User: The target is a BrnT family toxin from Actinomycetes.

Target sequence: MKERYRFDEASYDAIAGAGLHWTDVQDVLHGKPKVREHIGAVLRIAAQDRRHRWIAVSLIEEDVDNEFLVVSARLLDAAEIAGIERAFREGTKS

Starting minibinder sequence: HETEEEREAKRAIRAAMEELKKLVKAGAKPKEFRKILAVAIFDSRYFGMLKEFYETVKFLEKVAKDKKAKKLLRKLRKALKKIVEQ

The predicted pose of the binder on its target:
């Protein structure tokens, strides 16, 4: 079943507070390649926007299955980016 | 040896756990604490504090007054249990 991503007023405020625009977050949510991690009701998606910036988006599952509310977004720091790049290299090893 | 940056991050994670405890005990709804929760879980994993965070979530579920908050925390506790107690 396809995941649905929802924005509310708090979502837009959190994105703006991080110095981002909601379209940057849309790029990440639908971007490839991306890193996706799911722990219980909490989902984190990290990918590059159209300007090649690594952004992490945190989401939380709503009462309706497969619906996720965007709760925050931020640019990744150099250590986080290095960790993602290392994981991609290790994932391609034979 | 733990760097100053790692110590600061761990202090921030513990501060977030204490803020979660305050909010949840006061009857906070998920929208009032979910940002703190979502960030804290992944930071805890990155800095090797996931077991400590799991214990905090067990406490949060127990003391939660809001029904939706309790439901969210229960689901999270179950997922963390599988990771931490393997």
């Amino acid at each position: 079943m396809k995941e649905r991503y929802r924005f509310d007023e708090a979502s837009y405020d959190a994105i703006a507070g991080a110095g981002l625009h909601w379209t940057d977050v849309q790029d990440v949510l639908h971007g490839k390649p991306k890193v996706r991690e799911h722990i219980g009701a909490v989902l984190r998606i990290a990918a590059q926007d159209r300007r090649h910036r690594w952004i992490a988006v945190s989401l939380i599952e709503e009462d309706v299955d497969n619906e996720f509310l965007v709760v925050s977004a931020r640019l990744l720091d150099a250590a986080e980016i290095a960790g993602i790049e290392r994981a991609f290299r290790e994932g391609t090893k034979s | 040896h733990e760097t100053e940056e790692e110590r600061e991050a761990k202090r921030a994670i513990r501060a977030a756990m204490e803020e979660l405890k305050k909010l949840v005990k006061a009857g906070a709804k998920p929208k009032e604490f979910r940002k703190i929760l979502a960030v804290a879980i992944f930071d805890s994993r990155y800095f090797g504090m996931l077991k400590e965070f799991y214990e905090t979530v067990k406490f949060l579920e127990k003391v939660a007054k809001d029904k939706k908050a309790k439901k969210l925390l229960r689901k999270l506790r179950k997922a963390l249990k599988k990771i931490v107690e393997q």

Every structure and binding outcome discussed here is computed rather than measured. What does V39D do in the binder?

Model: V39D is predicted to improve binding. In the binder's second helix, Val39 only grazes target Ser72, whereas Asp39 forms a hydrogen bond with it. A carboxylate can accept a hydrogen bond where valine's side chain cannot, which probably contributes to the gain. This variant becomes the reference, the best design so far, on which the next substitution is made and judged.

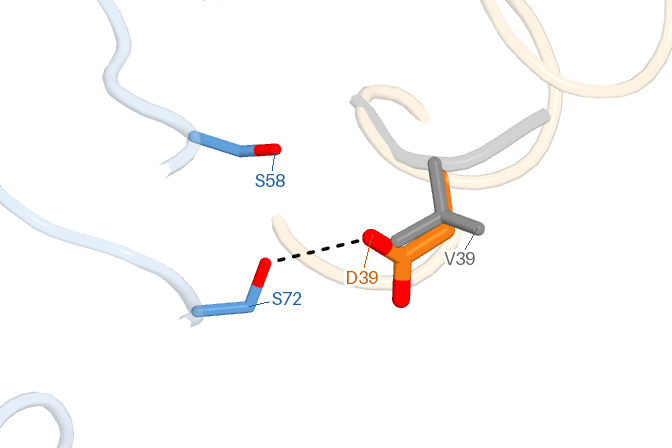
V39D beside target Ser58 and Ser72, with the old side chain in gray, the new one in orange and target residues in blue. The close-ups each come from a single predicted structure, whose polar contacts are dashed; the text counts only contacts that most of the models share.

User: How does R34F fare in the same helix?

Model: It scores below the reference and is not kept. Binder Arg34 forms a salt bridge with target Asp8 while lying against target Ile60, Leu69 and Val71. Phenylalanine preserves that nonpolar packing but cannot pair with the acid, so the missing salt bridge is the likely cost.

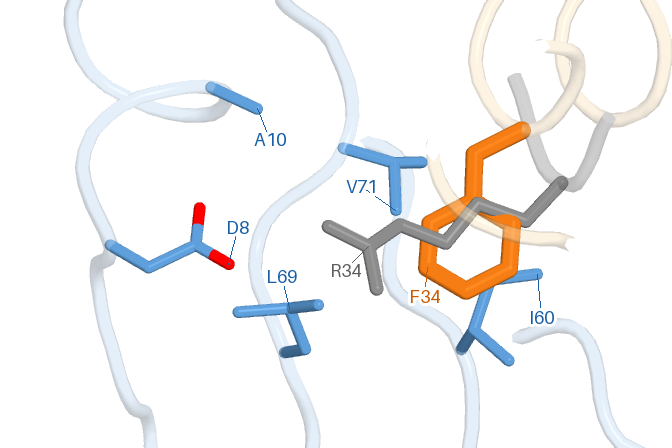
R34F with target Asp8, Ala10, Ile60, Leu69 and Val71.

User: What about I41W?

Model: I41W is predicted to be severely damaging, so the reference stands. Ile41, in the binder's second helix, rests against target Ile39. The tryptophan variant cannot be placed reliably on the target, leaving no new contacts to interpret. Its large ring may simply be too bulky for the space.

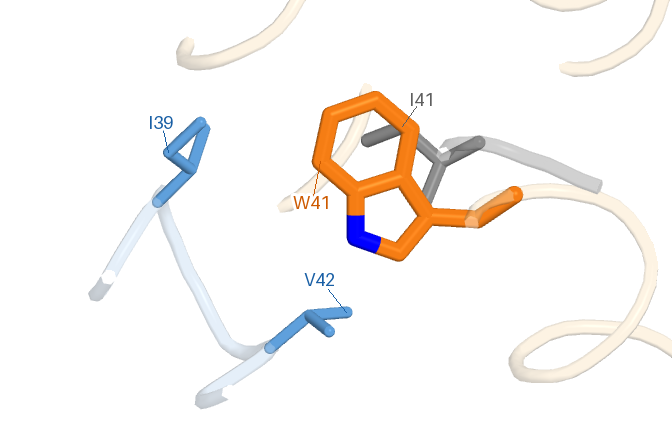
I41W with target Ile39 and Val42.

User: What happens with Y46R?

Model: The modelled interaction gets much stronger. Tyr46, further along the binder's second helix, has no consistent partner on the target. Arg46 forms salt bridges with target Asp77 and Glu80 and also lies against Glu80. It comes near the positive charge of target Arg74, but attraction to the acids apparently outweighs that repulsion. Y46R joins V39D in the new reference.

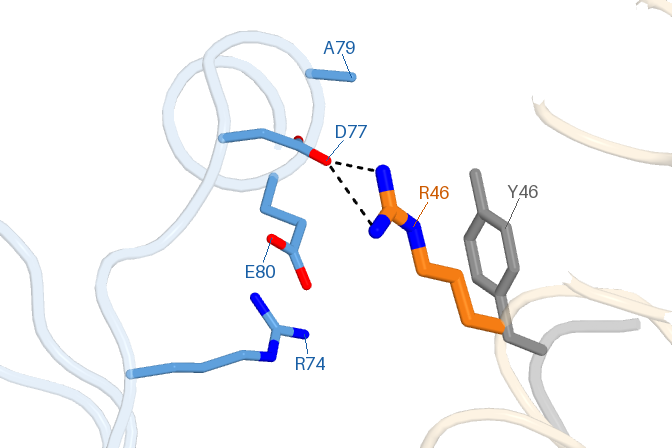
Y46R with target Arg74, Asp77, Ala79 and Glu80.

User: And R46L at that position?

Model: R46L is expected to hurt badly. Leucine makes only glancing contact with target Arg74 and Glu80, and the salt bridges disappear. Binder Phe42 also loses its packing against target Ile39. A shorter, uncharged side chain seems a poor match for this acidic patch, and the binder keeps Arg46.

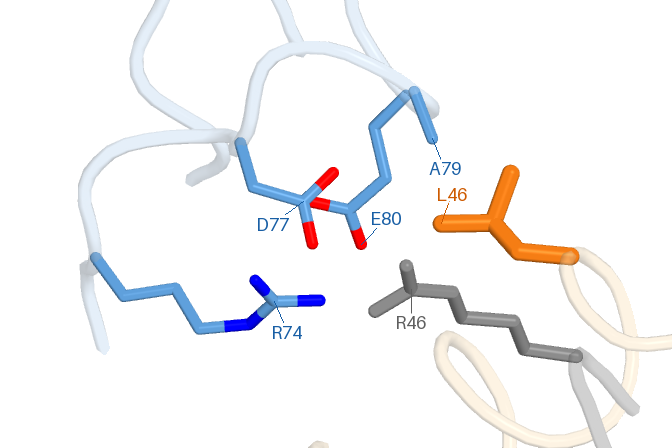
R46L with target Arg74, Asp77, Ala79 and Glu80.

User: How does R46I compare with the reference?

Model: It scores far below it and is dropped. Isoleucine does find packing, against target Glu80, Gly83 and Ile84, but the salt bridges are gone, and binder Phe42 comes away from target Ile39, Val42 and Leu43. Together with the tyrosine and leucine results, this suggests that position 46 contributes mainly through charge pairing.

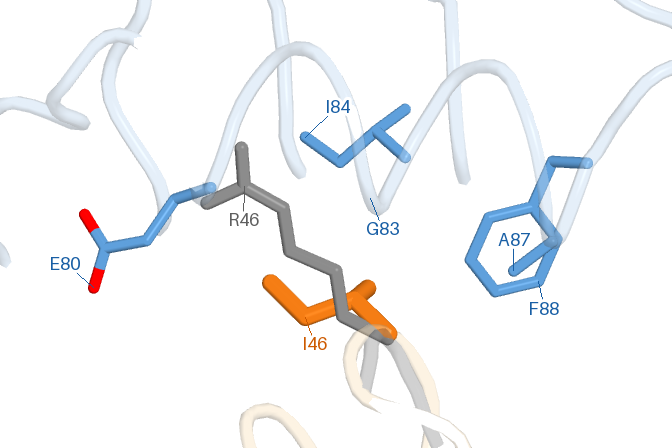
R46I, with the old binder overlaid on the new pose, beside target Glu80, Gly83, Ile84, Ala87 and Phe88.

User: What does K35G do?

Model: K35G is predicted to be tolerated, scoring about level with the reference. Lys35, in the binder's second helix, lies against target Ala14 and Ser72, while glycine only skims target Val71 and Ser72. Elsewhere, binder Phe42 gains contact with target His38, and binder Leu72 with target Ile60, which may offset the missing side chain. With no clear gain, Lys35 stays.

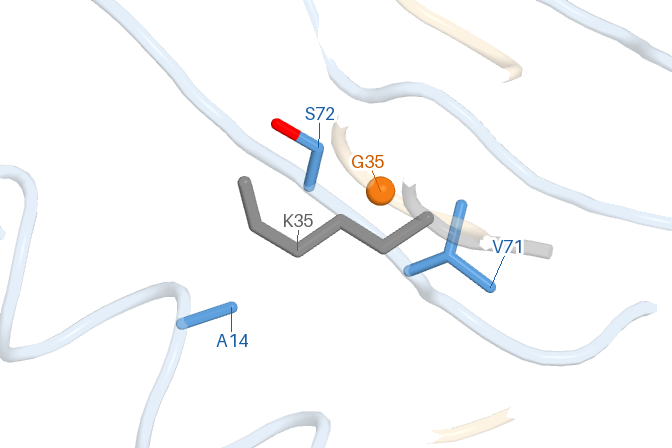
K35G with target Ala14, Val71 and Ser72.

User: What about L72M, in the binder's fourth helix?

Model: The modelled interaction gets weaker, so leucine is retained. In the reference, binder Leu72 lightly brushes target Ala41 and Ile60, and methionine brushes only Ile60. Such faint contacts do not explain the decline well.

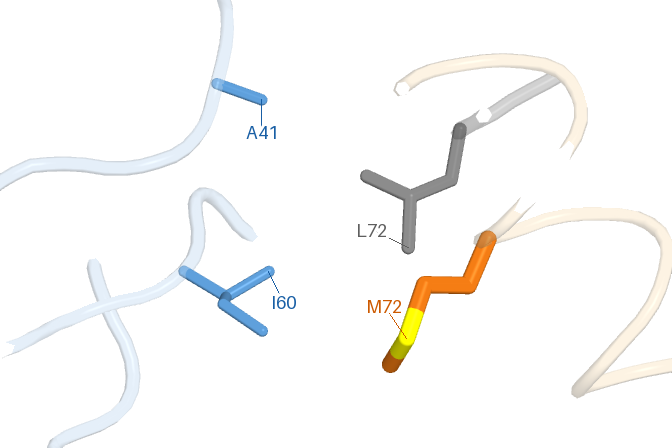
L72M with target Ala41 and Ile60.

User: How does D39N turn out?

Model: It is predicted to impair binding. Asparagine keeps the hydrogen bond to target Ser72, although binder Lys35 loses its contact with target Ala14. The amide is close to aspartate in size but neutral, so the charged group may be the better partner for the serine. Asp39 remains in the binder.

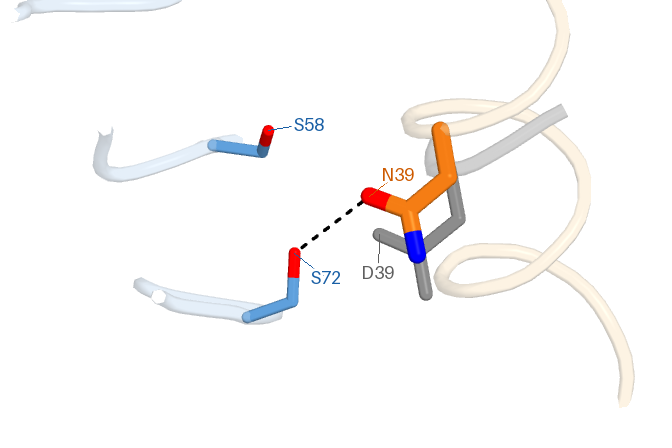
D39N with target Ser58 and Ser72.

User: And K35V?

Model: This variant scores below the reference and is set aside. Valine sits against target Val71 and Ser72, where lysine meets Ala14 and Ser72. Losing Ala14 is unlikely to be the whole reason, since glycine gives it up too. Valine's branching near the backbone may fit this helical site awkwardly.

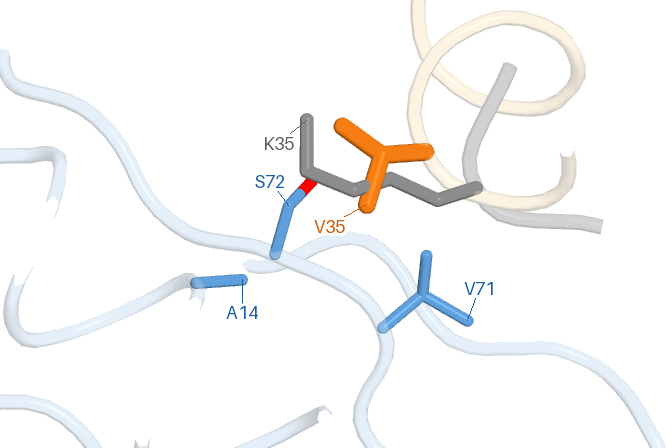
K35V with target Ala14, Val71 and Ser72.

User: What is the effect of I41L?

Model: I41L is predicted to be highly advantageous. Isoleucine in the reference contacts target Ile39, while leucine reaches both Ile39 and Val42. Binder Leu72 also settles against target Ile60, though binder Arg34 loses contact with target Leu69, and binder Phe42 with target Ile39. Leucine and isoleucine are the same size, so the gain probably comes from a shape better suited to this nonpolar strand. The reference now carries V39D+I41L+Y46R.

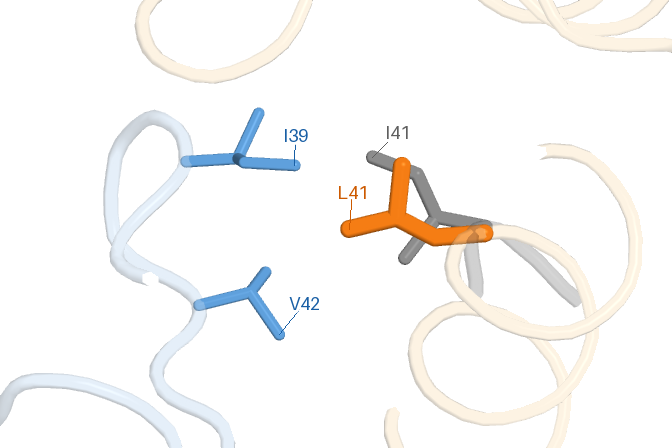
I41L with target Ile39 and Val42.

User: How does K35Y do on that background?

Model: The modelled interaction gets much weaker. Tyrosine trades lysine's contacts with target Ala14 and Ser72 for a hydrogen bond to target Asp8 and packing against Ala10, Leu69 and Val71. Meanwhile, packing is lost between binder Phe42 and target Leu43, and between binder Arg45 and target Glu37. Accommodating the ring may disturb the rest of the helix, so new local contacts need not mean a better interface. The reference is unchanged.

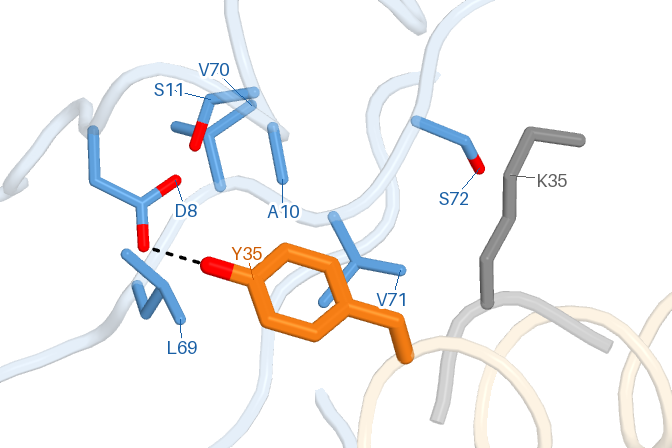
K35Y with target Asp8, Ala10, Ser11, Leu69, Val70, Val71 and Ser72.

User: What about K35Q?

Model: K35Q is expected to hurt, and lysine stays. Glutamine only grazes target Ala14, Val71 and Ser72, in place of lysine's firmer packing. Binder Glu5 also moves away from the like-charged target Asp77, which ought to be harmless. Since glycine is tolerated with similarly light contact, albeit on an earlier reference, the contacts leave the cause unclear.

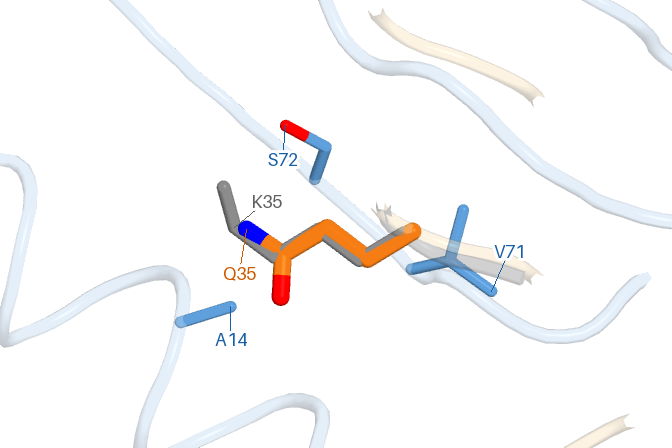
K35Q with target Ala14, Val71 and Ser72.

User: What does D39Y do?

Model: It is predicted to be damaging and is not carried forward. Tyrosine gives up the hydrogen bond to target Ser72 and finds no lasting partner. Binder Lys35 and Leu72 lose their contacts with target Ala14 and Ile60, respectively, although binder Lys75 gains contact with target Gly40. The site appears to suit a small, charged hydrogen-bond acceptor.

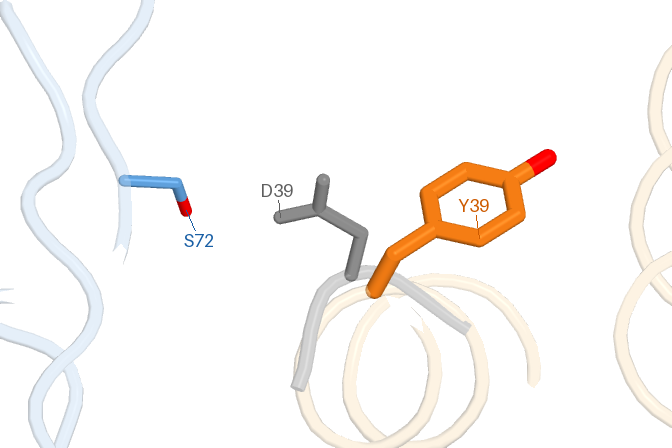
D39Y with target Ser72.

User: How does I83Y fare?

Model: I83Y scores below the reference, so isoleucine is kept. At this position in the binder's fourth helix, both side chains lie against target Ile39, and the other change is that binder Glu5 no longer sits near target Asp77. Neither observation explains the result, though a larger, more polar ring may fit less comfortably.

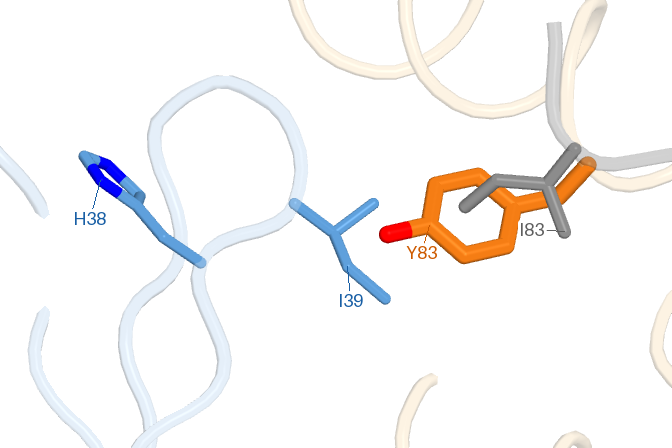
I83Y with target His38 and Ile39.

User: And A79M?

Model: A79M is predicted to impair binding. Ala79, also in the binder's fourth helix, rests on target Ile39. Methionine keeps that contact and extends to target Gly40, while binder Arg34 regains target Leu69. Added contacts do not account for a decline, but a small residue may let the helix sit more snugly. The binder keeps Ala79.

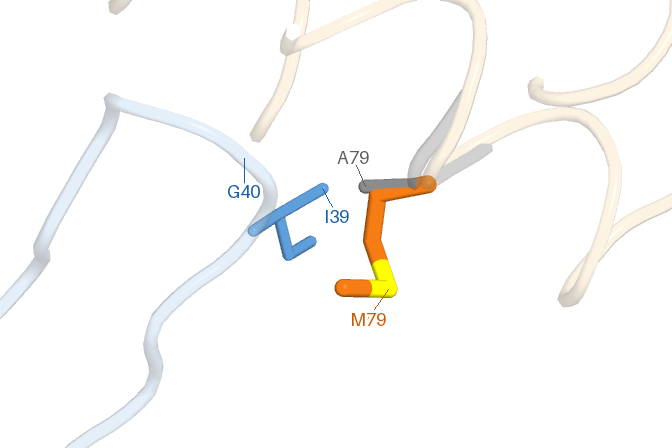
A79M with target Ile39 and Gly40.

User: Which design is best overall, and what does this target want from a binder?

Model: The best is V39D+I41L+Y46R, which scores far above the starting design and has a confidently predicted interface.

Final sequence: HETEEEREAKRAIRAAMEELKKLVKAGAKPKEFRKILADALFDSRRFGMLKEFYETVKFLEKVAKDKKAKKLLRKLRKALKKIVEQ

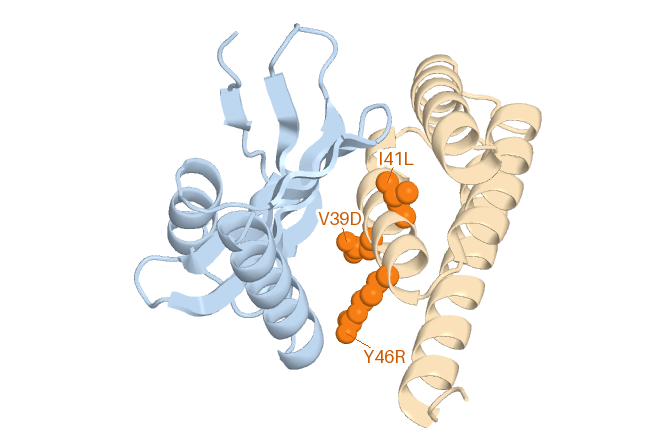
The whole final complex, with the target in pale blue, the binder in pale orange and the side chains of V39D+I41L+Y46R as orange spheres.

The predictions favor a nonpolar center flanked by matched charges, carried mostly by the binder's second helix. The largest gains come from binder Leu41 against target Ile39 and Val42, and from binder Arg46 paired with target Asp77 and Glu80. They also favor arginine at binder position 34, which pairs with target Asp8 while covering Ile60 and Val71, and aspartate at position 39, hydrogen-bonded to target Ser72. Binder Phe42 lies across target Glu37, Val42, Leu43 and Arg44, and binder Arg45 forms a salt bridge with target Glu37, though no variant tests either position.

The fourth helix supplies aliphatic packing, with binder Leu72 on target Ile60, and binder Leu76, Ala79, Leu80 and Ile83 around target Ile39.

On the binder, the predictions argue against uncharged replacements at 34, 39 and 46, tryptophan at 41, methionine at 72 or 79, and tyrosine at 83. Position 35 accepts lysine or glycine, but is expected to suffer from valine, glutamine and especially tyrosine.